The target is the Rho-specific inhibitor of transcription termination (YaeO) from Planctobacterium marinum; the sequence shown may be one domain of it.

Target sequence: MLSCDLHDYLEIICMFHYEVSITLKNDTDIDGKALDVGLNAERQEVLTLESKSGIEAVLVEQIKLIEVLTPGARFKQVSLV

Starting design, a nanobody numbered sequentially along its chain: QVQLVESGGGLVQPGGSLRLSCAASGFGDSILIMYWVRQAPGKGPEWLSHMGVENGITKYTDSVKGRFTISRDNAKNTLYLQMNSLKPDDTAVYYCVALVFDGDLRKYWGQGTQVTVSS

In silico complex, binder last:
Amino acid sequence: MLSCDLHDYLEIICMFHYEVSITLKNDTDIDGKALDVGLNAERQEVLTLESKSGIEAVLVEQIKLIEVLTPGARFKQVSLV
Amino acid sequence: QVQLVESGGGLVQPGGSLRLSCAASGFGDSILIMYWVRQAPGKGPEWLSHMGVENGITKYTDSVKGRFTISRDNAKNTLYLQMNSLKPDDTAVYYCVALVFDGDLRKYWGQGTQVTVSS
């Protein structure tokens, strides 16, 4: 279960469809527009992105860092670890 | 100095309607998202609906979709919840919540307003 602060950041990112660069715990990067955050069938929190290759779903528990690329956003990054 | 004040709760019969208001003051332009949340006796909080302040995008939980409408008057800095087709299961204290960013992310809760749906 994520903290209320982390979930609140994810809600903002998705509500305003921020462009983000996500760094996973395995140090791979995924870039895209944040679309939604919610639970999958296993009750794991999933962040949905629109990347250049289509819609991608990322397990929130696998995320290390989110960098916000959208100009004028109120915050520039969220560290999950 | 920041304040969220709910109003418009009360006793209403099943099938009736109520409009809740939440007046926000002291926040300037720092509110990003506003929420309606309710808590019934013996249950945890239930997030009902929210709205992005800058873009007006709304989201609803399934239990209220089609019956409740979130809206905002930007000039008055007031959030509304229009509740139609009320059921006894809608009986709860209804809270206004603001998600605010002013250097740090903060969540502010109003005092709540009681809604009772009963014959």
């Amino acid at each position: 279960m994520l903290s209320c602060d982390l979930h609140d950041y994810l809600e903002i990112i998705c509500m305003f469809h921020y462009e983000v660069s996500i760094t996973l715990k395995n140090d791979t990067d995924i870039d895209g527009k944040a679309l939604d955050v919610g639970l999958n069938a296993e009750r794991q929190e999933v962040l949905t992105l629109e990347s250049k290759s289509g819609i991608e779903a990322v397990l929130v528990e696998q995320i290390k860092l989110i960098e916000v690329l959208t100009p004028g956003a109120r915050f520039k990054q969220v560290s999950l670890v | 100095q920041v304040q969220l004040v709910e109003s418009g709760g009360g006793l209403v019969q099943p099938g009736g309607s109520l409009r809740l208001s939440c007046a926000a003051s002291g926040f300037g332009d720092s509110i990003l998202i506003m929420y309606w949340v309710r808590q019934a006796p013996g249950k945890g909080p239930e997030w009902l609906s929210h709205m992005g302040v800058e873009n007006g995008i709304t989201k609803y939980t399934d239990s209220v979709k089609g019956r409740f409408t979130i809206s905002r008057d930007n000039a008055k800095n007031t959030l509304y919840l229009q509740m139609n087709s009320l059921k006894p299961d809608d009986t709860a204290v209804y809270y206004c919540v603001a998600l605010v960013f002013d250097g740090d992310l903060r969540k502010y809760w109003g005092q709540g307003t009681q809604v009772t749906v009963s014959s």

Every structure and every outcome described here was computed, by predicting the complex and scoring its interface, and nothing was measured in the laboratory.

Step one combined three replacements in the starting design, which served as the first reference: S30P and Y35D in CDR1, and K107L in CDR3. Together they were predicted to push binding sharply downward, so the reference did not change. Ser30 had only grazed the target's Arg74. Tyr35 had hydrogen-bonded to and packed against the target's Glu11, and Lys107 had formed a salt bridge with the target's Asp8. The model could not place the triple variant reliably, so its new contacts are unknown. Two of the changes were unfavorable on charge grounds: Asp35 would put a negative group near Glu11, and Leu107 cannot pair with Asp8. Either may have contributed, but the step does not separate them.

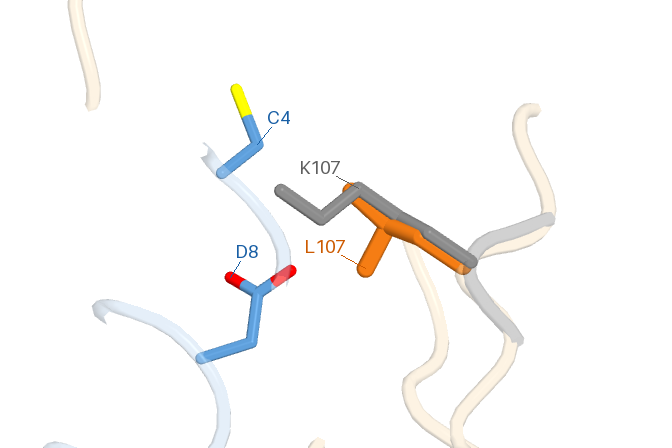
Close-up of K107L laid onto the earlier design's pose, with target residues Cys4 and Asp8; the old side chain is gray, the new one orange and the target's residues blue. In every panel, a dashed line is a polar contact in that particular model; the description keeps to bonds found in a majority of the models.

Step two brought together L32E in CDR1 with H50A and E54G in CDR2. With all three in place, the binder was predicted to outperform the reference, and it became the new reference. Leu32 had packed on the target's Ile12 and Arg74. Glu32 kept both contacts and added a salt bridge with Arg74. Glu54 had previously supplied a salt bridge to that same arginine, whereas Gly54 made only a faint contact with the target's Phe16. His50 had packed on the target's Met15, which Ala50 hardly reached, though the binder's Lys59 now packed there. The charge partner for Arg74 had in effect moved from CDR2 to CDR1, which may have suited the site, but the gain belongs to the trio as a whole.

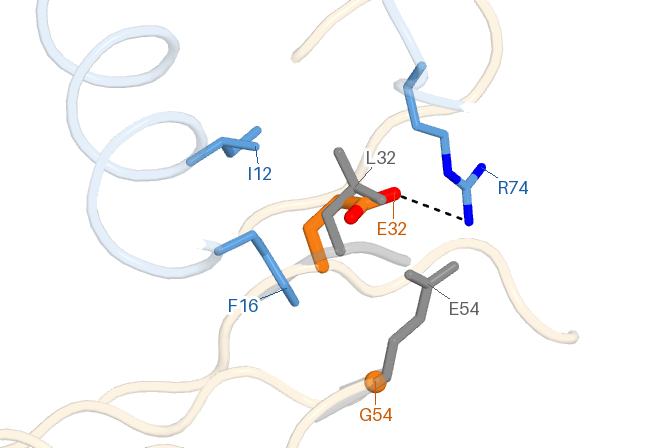
Close-up of L32E and E54G, with target residues Ile12, Phe16 and Arg74.

Step three made one replacement in CDR1, S30H. Predicted affinity stayed about the same, and the reference was kept. Ser30 had touched Arg74 only lightly, and His30 made no lasting contact with the target at all. Two neighboring contacts also dropped out of the model: the hydrogen bond from the backbone of Asp29 to Arg74, and the packing of Leu99 on Ile12. The contacts alone would suggest a loss, so they do not explain the level result. At most, the side chain at position 30 seems to have contributed little here.

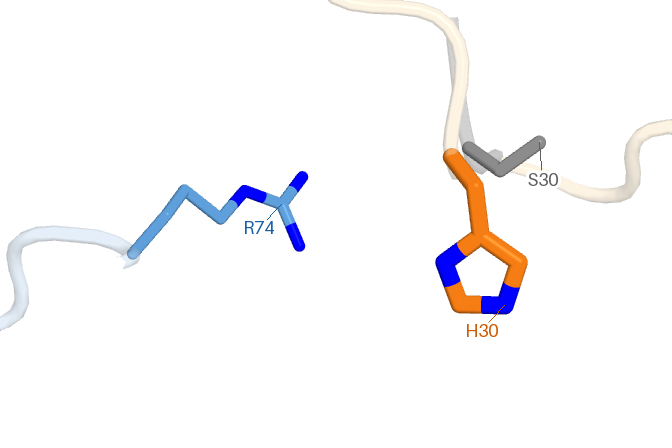
Close-up of S30H, with target residue Arg74.

Step four changed CDR1 again, this time with Y35E. In terms of binding the target, this presumably left the binder on par with the reference, which stayed as it was. Tyr35 had hydrogen-bonded to Glu11 and packed against it. Glu35 gave up both and set a second negative charge close to Glu11, while Leu99 lost its packing on Ile12. Like charges usually repel, so a penalty would have been reasonable to expect. None was predicted, and the listed contacts do not say what made up for it.

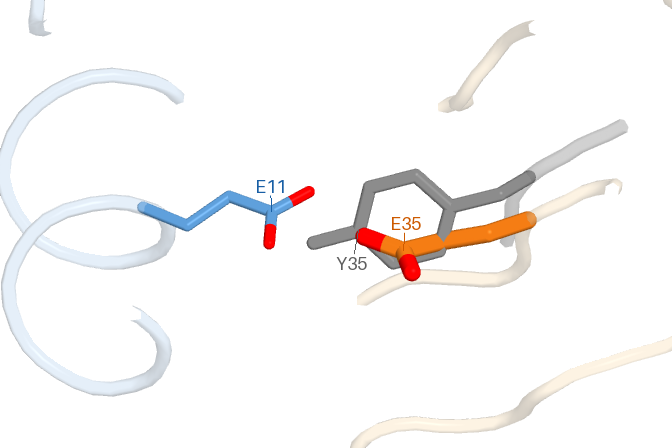
Close-up of Y35E, with target residue Glu11.

Step five replaced one CDR3 leucine, L99M. The predicted outlook for binding was strongly negative, and the reference stood. Leu99 had packed on the target's Asp8 and Ile12. Leucine and methionine are both nonpolar and similar in size, so this looks like a mild exchange, yet the model no longer settled on a dependable arrangement. Methionine is the more flexible of the two, which may have mattered, but no contacts are available to test that idea.

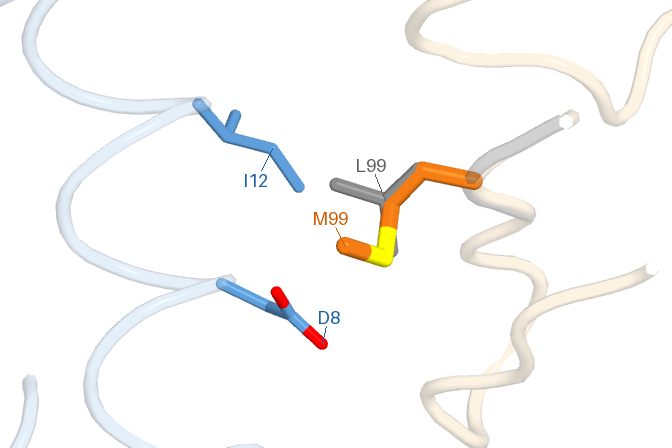
Close-up of L99M laid onto the earlier design's pose, with target residues Asp8 and Ile12.

Step six put a much larger side chain into CDR3, L105W. The replacement was predicted to push binding downward, and the reference was retained. Leu105 had packed on the target's Asp8, Tyr9 and Ile12. Trp105 kept Tyr9 and Ile12, let go of Asp8, and reached Phe16 and Arg74. Elsewhere, Tyr35 hydrogen-bonded to Asp8, Trp47 packed on the target's His7, and Lys59 formed a salt bridge with Glu11. Against these gains, Glu32 lost its packing on Ile12 and Arg74, and the backbone of Asp29 lost its hydrogen bond to Arg74. The bulk of tryptophan probably disturbed the CDR1 contacts around Arg74, a reminder that more contacts do not guarantee a better prediction.

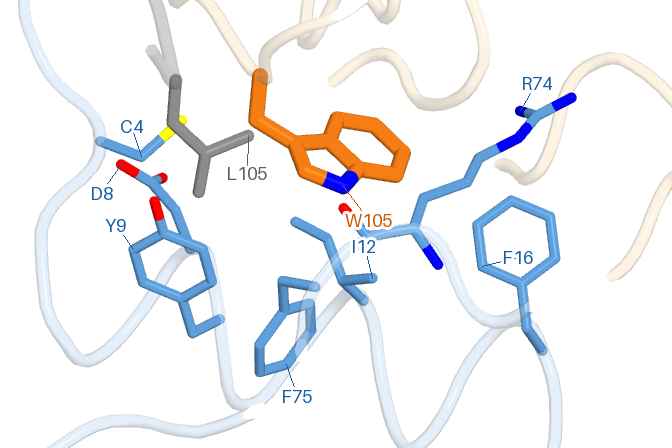
Close-up of L105W, with target residues Cys4, Asp8, Tyr9, Ile12, Phe16, Arg74 and Phe75.

Step seven paired two CDR2 replacements, A50F and G52F, with K107R in CDR3. With these in place, the binder was predicted to underperform the reference by a wide margin, so nothing was carried forward. Ala50 had lightly touched Met15, Gly52 had done the same with Met15 and Phe16, and Lys107 had held its salt bridge with Asp8. The variant had no reliable modelled pose. Two large aromatic rings where small residues had sat close to the target may simply have been too bulky, although K107R changed at the same time and its share cannot be told apart.

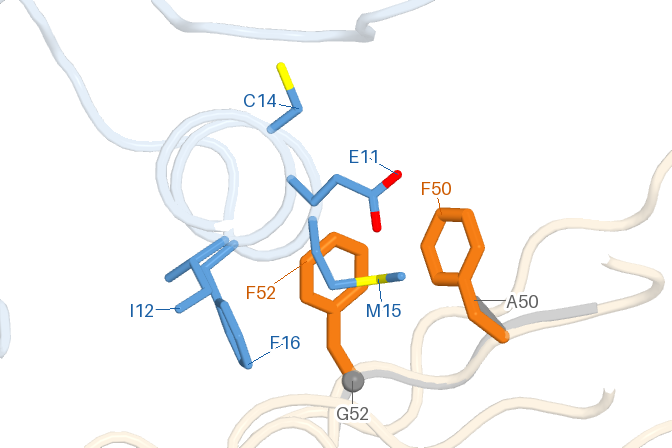
Close-up of G52F and A50F laid onto the earlier design's pose, with target residues Glu11, Ile12, Cys14, Met15 and Phe16.

Step eight tested K59F in CDR2. Predicted affinity fell steeply, and the reference remained in place. Lys59 had done two jobs, packing on Met15 and forming a salt bridge with the target's Asp36. Phenylalanine could in principle still pack on a methionine, but it has no charge to offer an aspartate. Because this replacement was made alone, the predicted loss can be assigned to it, and the missing charge is the likeliest reason. The new pose was too uncertain to show more.

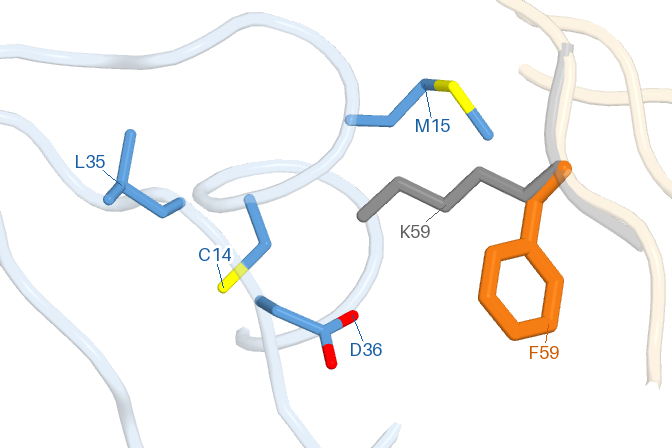
Close-up of K59F laid onto the earlier design's pose, with target residues Cys14, Met15, Leu35 and Asp36.

Step nine combined E32Y and Y35L in CDR1 with G52K in CDR2. This presumably made the binder far inferior to the reference, which was kept. Glu32 had packed on Ile12 and Arg74 and held the salt bridge with Arg74, Tyr35 had hydrogen-bonded to and packed on Glu11, and Gly52 had brushed Met15 and Phe16. Tyrosine cannot replace the negative charge facing Arg74, and leucine cannot replace the hydrogen bond to Glu11. Those losses are plausible causes, but with no trustworthy pose and three changes at once, none can be singled out.

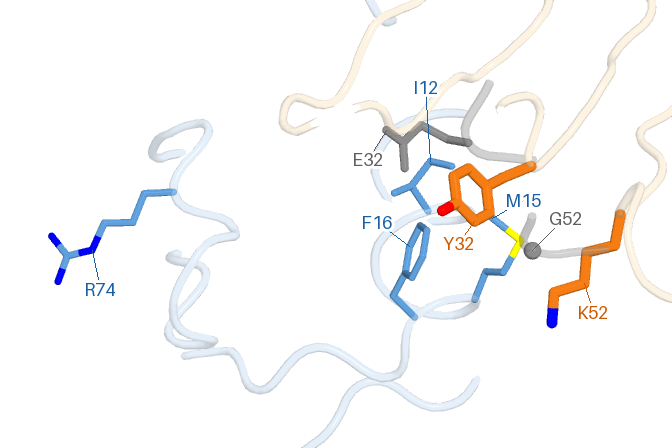
Close-up of E32Y and G52K, with target residues Ile12, Met15, Phe16 and Arg74.

Step ten made two CDR1 replacements, S30L and I33W. The predicted outlook was strongly negative, and the reference was unchanged. Ile33 had packed on Glu11, Ile12 and Met15, in the middle of the contact area, while Ser30 had only skimmed Arg74. S30H had been predicted to be neutral, so the larger I33W is the more natural suspect, perhaps because tryptophan is too big for a spot filled by isoleucine. That remains a guess, since the pair was never split and no firm pose emerged.

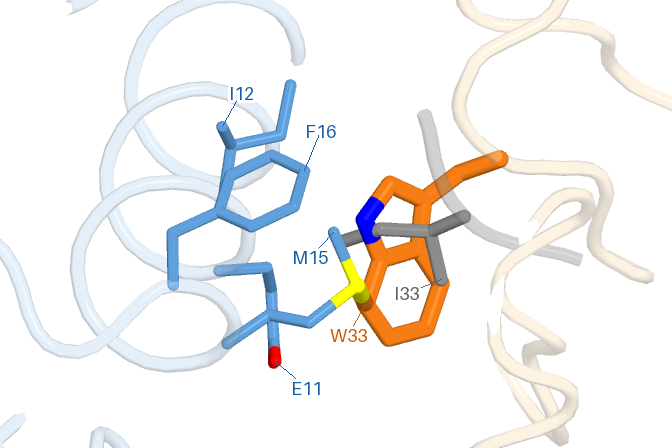
Close-up of I33W, with target residues Glu11, Ile12, Met15 and Phe16.

Step eleven returned to CDR3 with L105I. This replacement was predicted to push binding upward, and the variant became the new reference. Leu105 had packed on Asp8, Tyr9 and Ile12; Ile105 kept all three and added the target's Asp5. Nearby, Phe101 gained packing on Tyr9, and Lys107 gained a salt bridge with Glu11. Leucine and isoleucine have the same size and greasiness but differ in where they branch, so the improvement probably reflects a better match of shape.

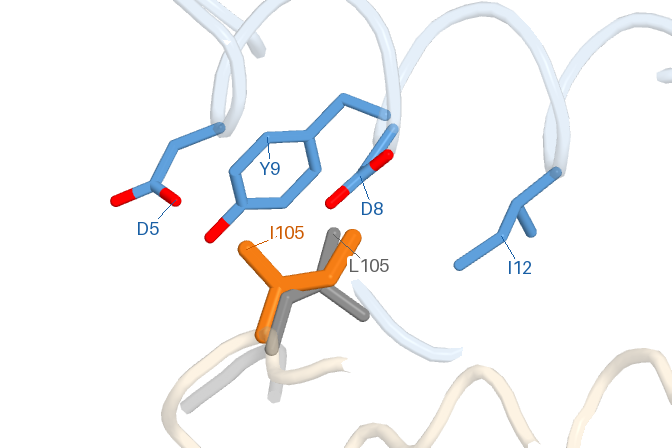
Close-up of L105I, with target residues Asp5, Asp8, Tyr9 and Ile12.

Step twelve joined I57N in CDR2 with F101Y in CDR3. With both in place, the binder was predicted to outperform the reference and took over that role. Ile57 had packed on Met15, whereas the side chain of Asn57 hydrogen-bonded to Met15's backbone. Tyr101 kept the packing of Phe101 on Tyr9, Arg74 and Phe75, and its backbone now hydrogen-bonded to Arg74. Lys59 lost its packing on Met15, and Lys107 lost the recent salt bridge with Glu11. The added hydrogen bonds probably outweighed those losses, but the two replacements were not tested apart.

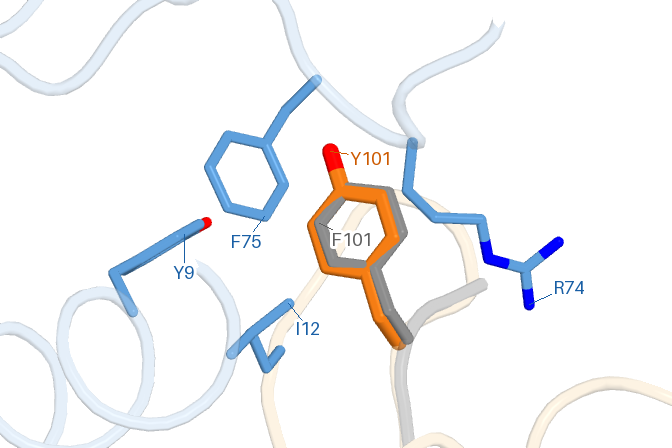
Close-up of F101Y, with target residues Tyr9, Ile12, Arg74 and Phe75.

Step thirteen grouped S30E and Y35E in CDR1 with I105V in CDR3. Predicted affinity went down, and the reference was kept. Glu30 touched Arg74 as lightly as Ser30 had. Glu35 replaced a hydrogen bond to Glu11 with a nearby like charge. Val105 still packed on Asp8, Tyr9 and Ile12 but no longer reached Asp5, and Leu99 shifted from Ile12 to Glu11. Y35E alone had been predicted to be neutral in an earlier reference, so the shorter valine may have contributed, though the group does not prove it.

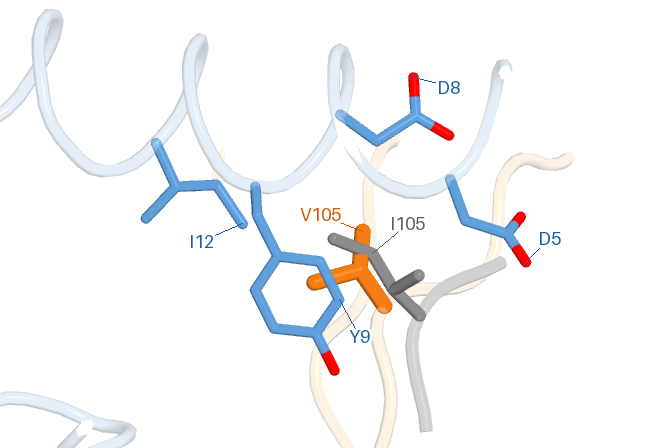
Close-up of I105V, with target residues Asp5, Asp8, Tyr9 and Ile12.

Step fourteen changed two nonpolar residues, I33F in CDR1 and I105M in CDR3. The pair presumably made the binder far inferior to the reference, which stayed put. Here the nanobody settled in a different pose. Phe33 left Glu11 and Met15 and packed on the target's Tyr9, Ile12, Ile13, Phe16 and Tyr18. Met105 packed on Asp5, Leu6, Tyr9, Phe75 and Val78, giving up Asp8 and Ile12. Both residues remained well buried in greasy surroundings, so loss of packing is not the explanation; the altered side-chain shapes may have favored the other pose.

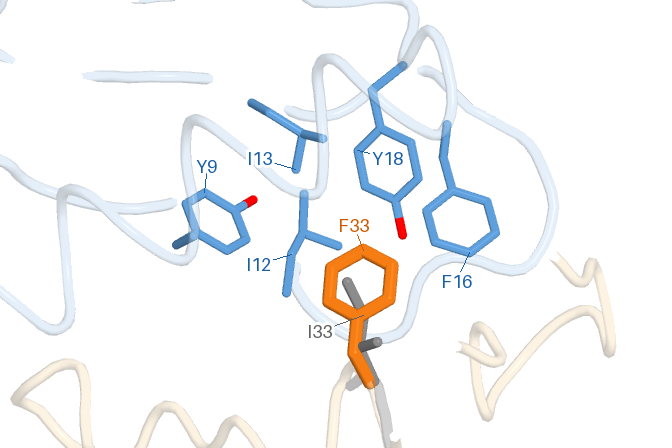
Close-up of I33F, the old binder laid onto the new pose, with target residues Tyr9, Ile12, Ile13, Phe16 and Tyr18.

Step fifteen combined S30N and E32R in CDR1 with K107R in CDR3. The predicted outlook was strongly negative, and the reference held. Glu32 had packed on Ile12 and Arg74 and paired its charge with Arg74, while Lys107 had packed on Asp8 and formed a salt bridge with it. E32R would set a positive side chain against the target's own arginine, a likely source of repulsion. K107R at least kept the right charge for Asp8. No dependable pose was available to apportion the loss.

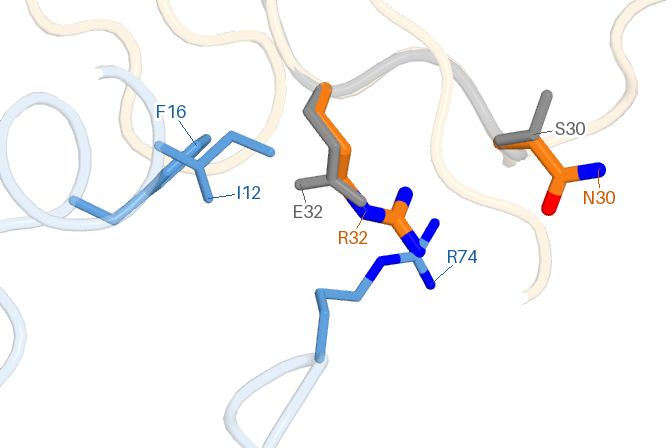
Close-up of E32R and S30N laid onto the earlier design's pose, with target residues Ile12, Phe16 and Arg74.

Step sixteen paired Y35K in CDR1 with N55Y in CDR2. Together they were predicted to push binding far downward, leaving the reference as it was. Lys35 did what its charge suggests, packing on Glu11 and forming a salt bridge with it. Tyr55 kept the packing on Phe16 but lost the hydrogen bond that Asn55's side chain had made to the backbone of Met15. Asn57 and Lys59 gained packing on Met15, and Leu99 exchanged Ile12 for Glu11, while Ile105 lost Asp5 and Lys107 lost its packing on Asp8. The lost hydrogen bond and the CDR3 shifts may have outweighed the new salt bridge, but the pair leaves this open.

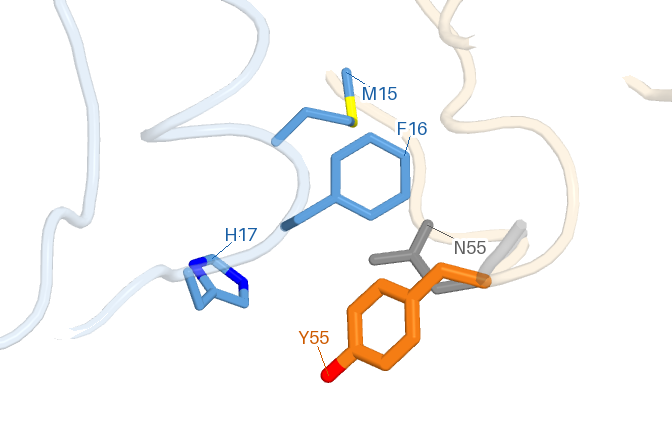
Close-up of N55Y, with target residues Met15, Phe16 and His17.

Step seventeen tested Y35W by itself. With it in place, the binder was predicted to underperform the reference by a wide margin, and the reference was kept. Tyr35 had hydrogen-bonded to Glu11; Trp35 made no lasting contact with the target, and Ile105 lost its packing on Asp5. The missing hydrogen bond cannot be the whole story, because Y35E had also lost it in an earlier reference without a predicted penalty. Tryptophan's extra bulk may be what this position did not accept.

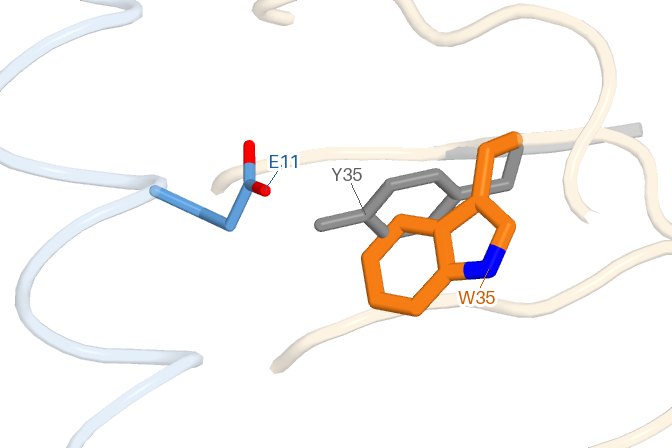
Close-up of Y35W, with target residue Glu11.

Step eighteen combined S30K in CDR1 with G52R in CDR2. Predicted affinity dropped steeply, and the reference stayed in place. Ser30 had only brushed Arg74, and Gly52 had lightly touched Met15 and Phe16. Both replacements introduced long, positively charged side chains, one of them beside the target's positive Arg74. Crowding or repulsion could be responsible, but the model gave no clear pose to decide between them.

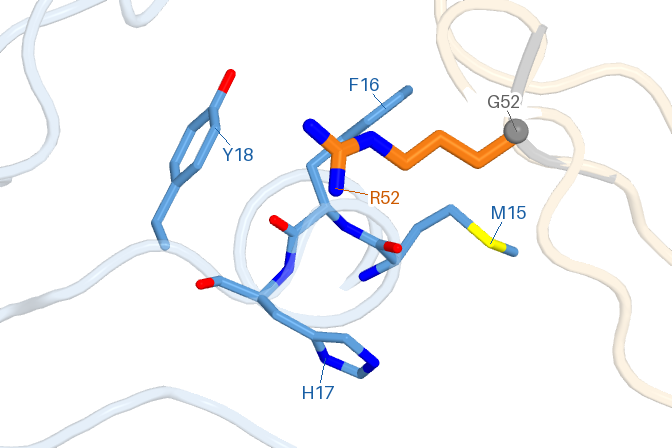
Close-up of G52R laid onto the earlier design's pose, with target residues Met15, Phe16, His17 and Tyr18.

The best design overall was therefore the reference set in step twelve, carrying L32E, H50A, E54G, I57N, F101Y and L105I. It was predicted to be far better than the starting design, with a confidently modelled interface.

Final design: QVQLVESGGGLVQPGGSLRLSCAASGFGDSIEIMYWVRQAPGKGPEWLSAMGVGNGNTKYTDSVKGRFTISRDNAKNTLYLQMNSLKPDDTAVYYCVALVYDGDIRKYWGQGTQVTVSS

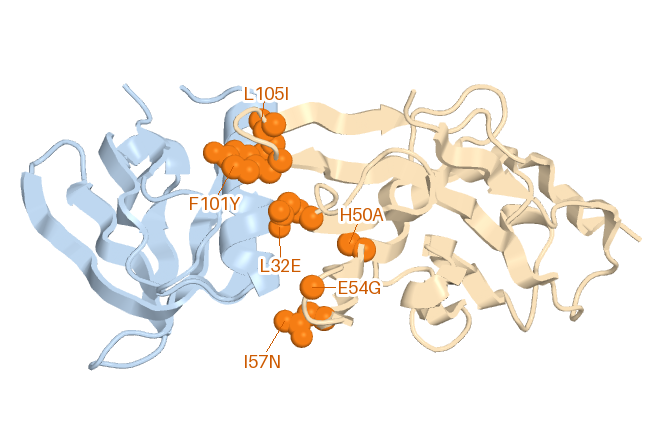
The whole final complex, with the target in pale blue, the binder in pale orange and the side chains that differ from the start as orange spheres.

What this target wants from a binder, as far as the predictions go, is a nonpolar center ringed by well-matched charges. In the center, Ile33, Leu99 and Ile105 cover the target's Ile12 and its neighbors. Isoleucine was favored over leucine at 105, and tryptophan did worse there; valine and methionine also appeared only in weaker variants, but alongside other changes. Leu99 did not tolerate methionine. Larger aromatics at 33 came only in failing pairs, so isoleucine is the safer choice.

Around that center, the predictions favor a negative side chain at 32 to meet the target's Arg74, and positive ones at 59 and 107 to meet Asp36 and Asp8. The case for Lys59 is the clearest, since it was tested alone; those for 32 and 107 rest on grouped changes. Asparagines at 55 and 57 can hydrogen-bond to the backbone of Met15, and Tyr101 combines packing with a backbone hydrogen bond to Arg74.

Position 35 seems to accept tyrosine, and perhaps glutamate, but not tryptophan. Position 30 matters little by itself, judging from histidine. Gly52 is best left small, because every bulkier residue tried there belonged to a combination with a steep predicted loss. Above all, the predictions advise against oversized side chains near the center and against positive charge facing Arg74.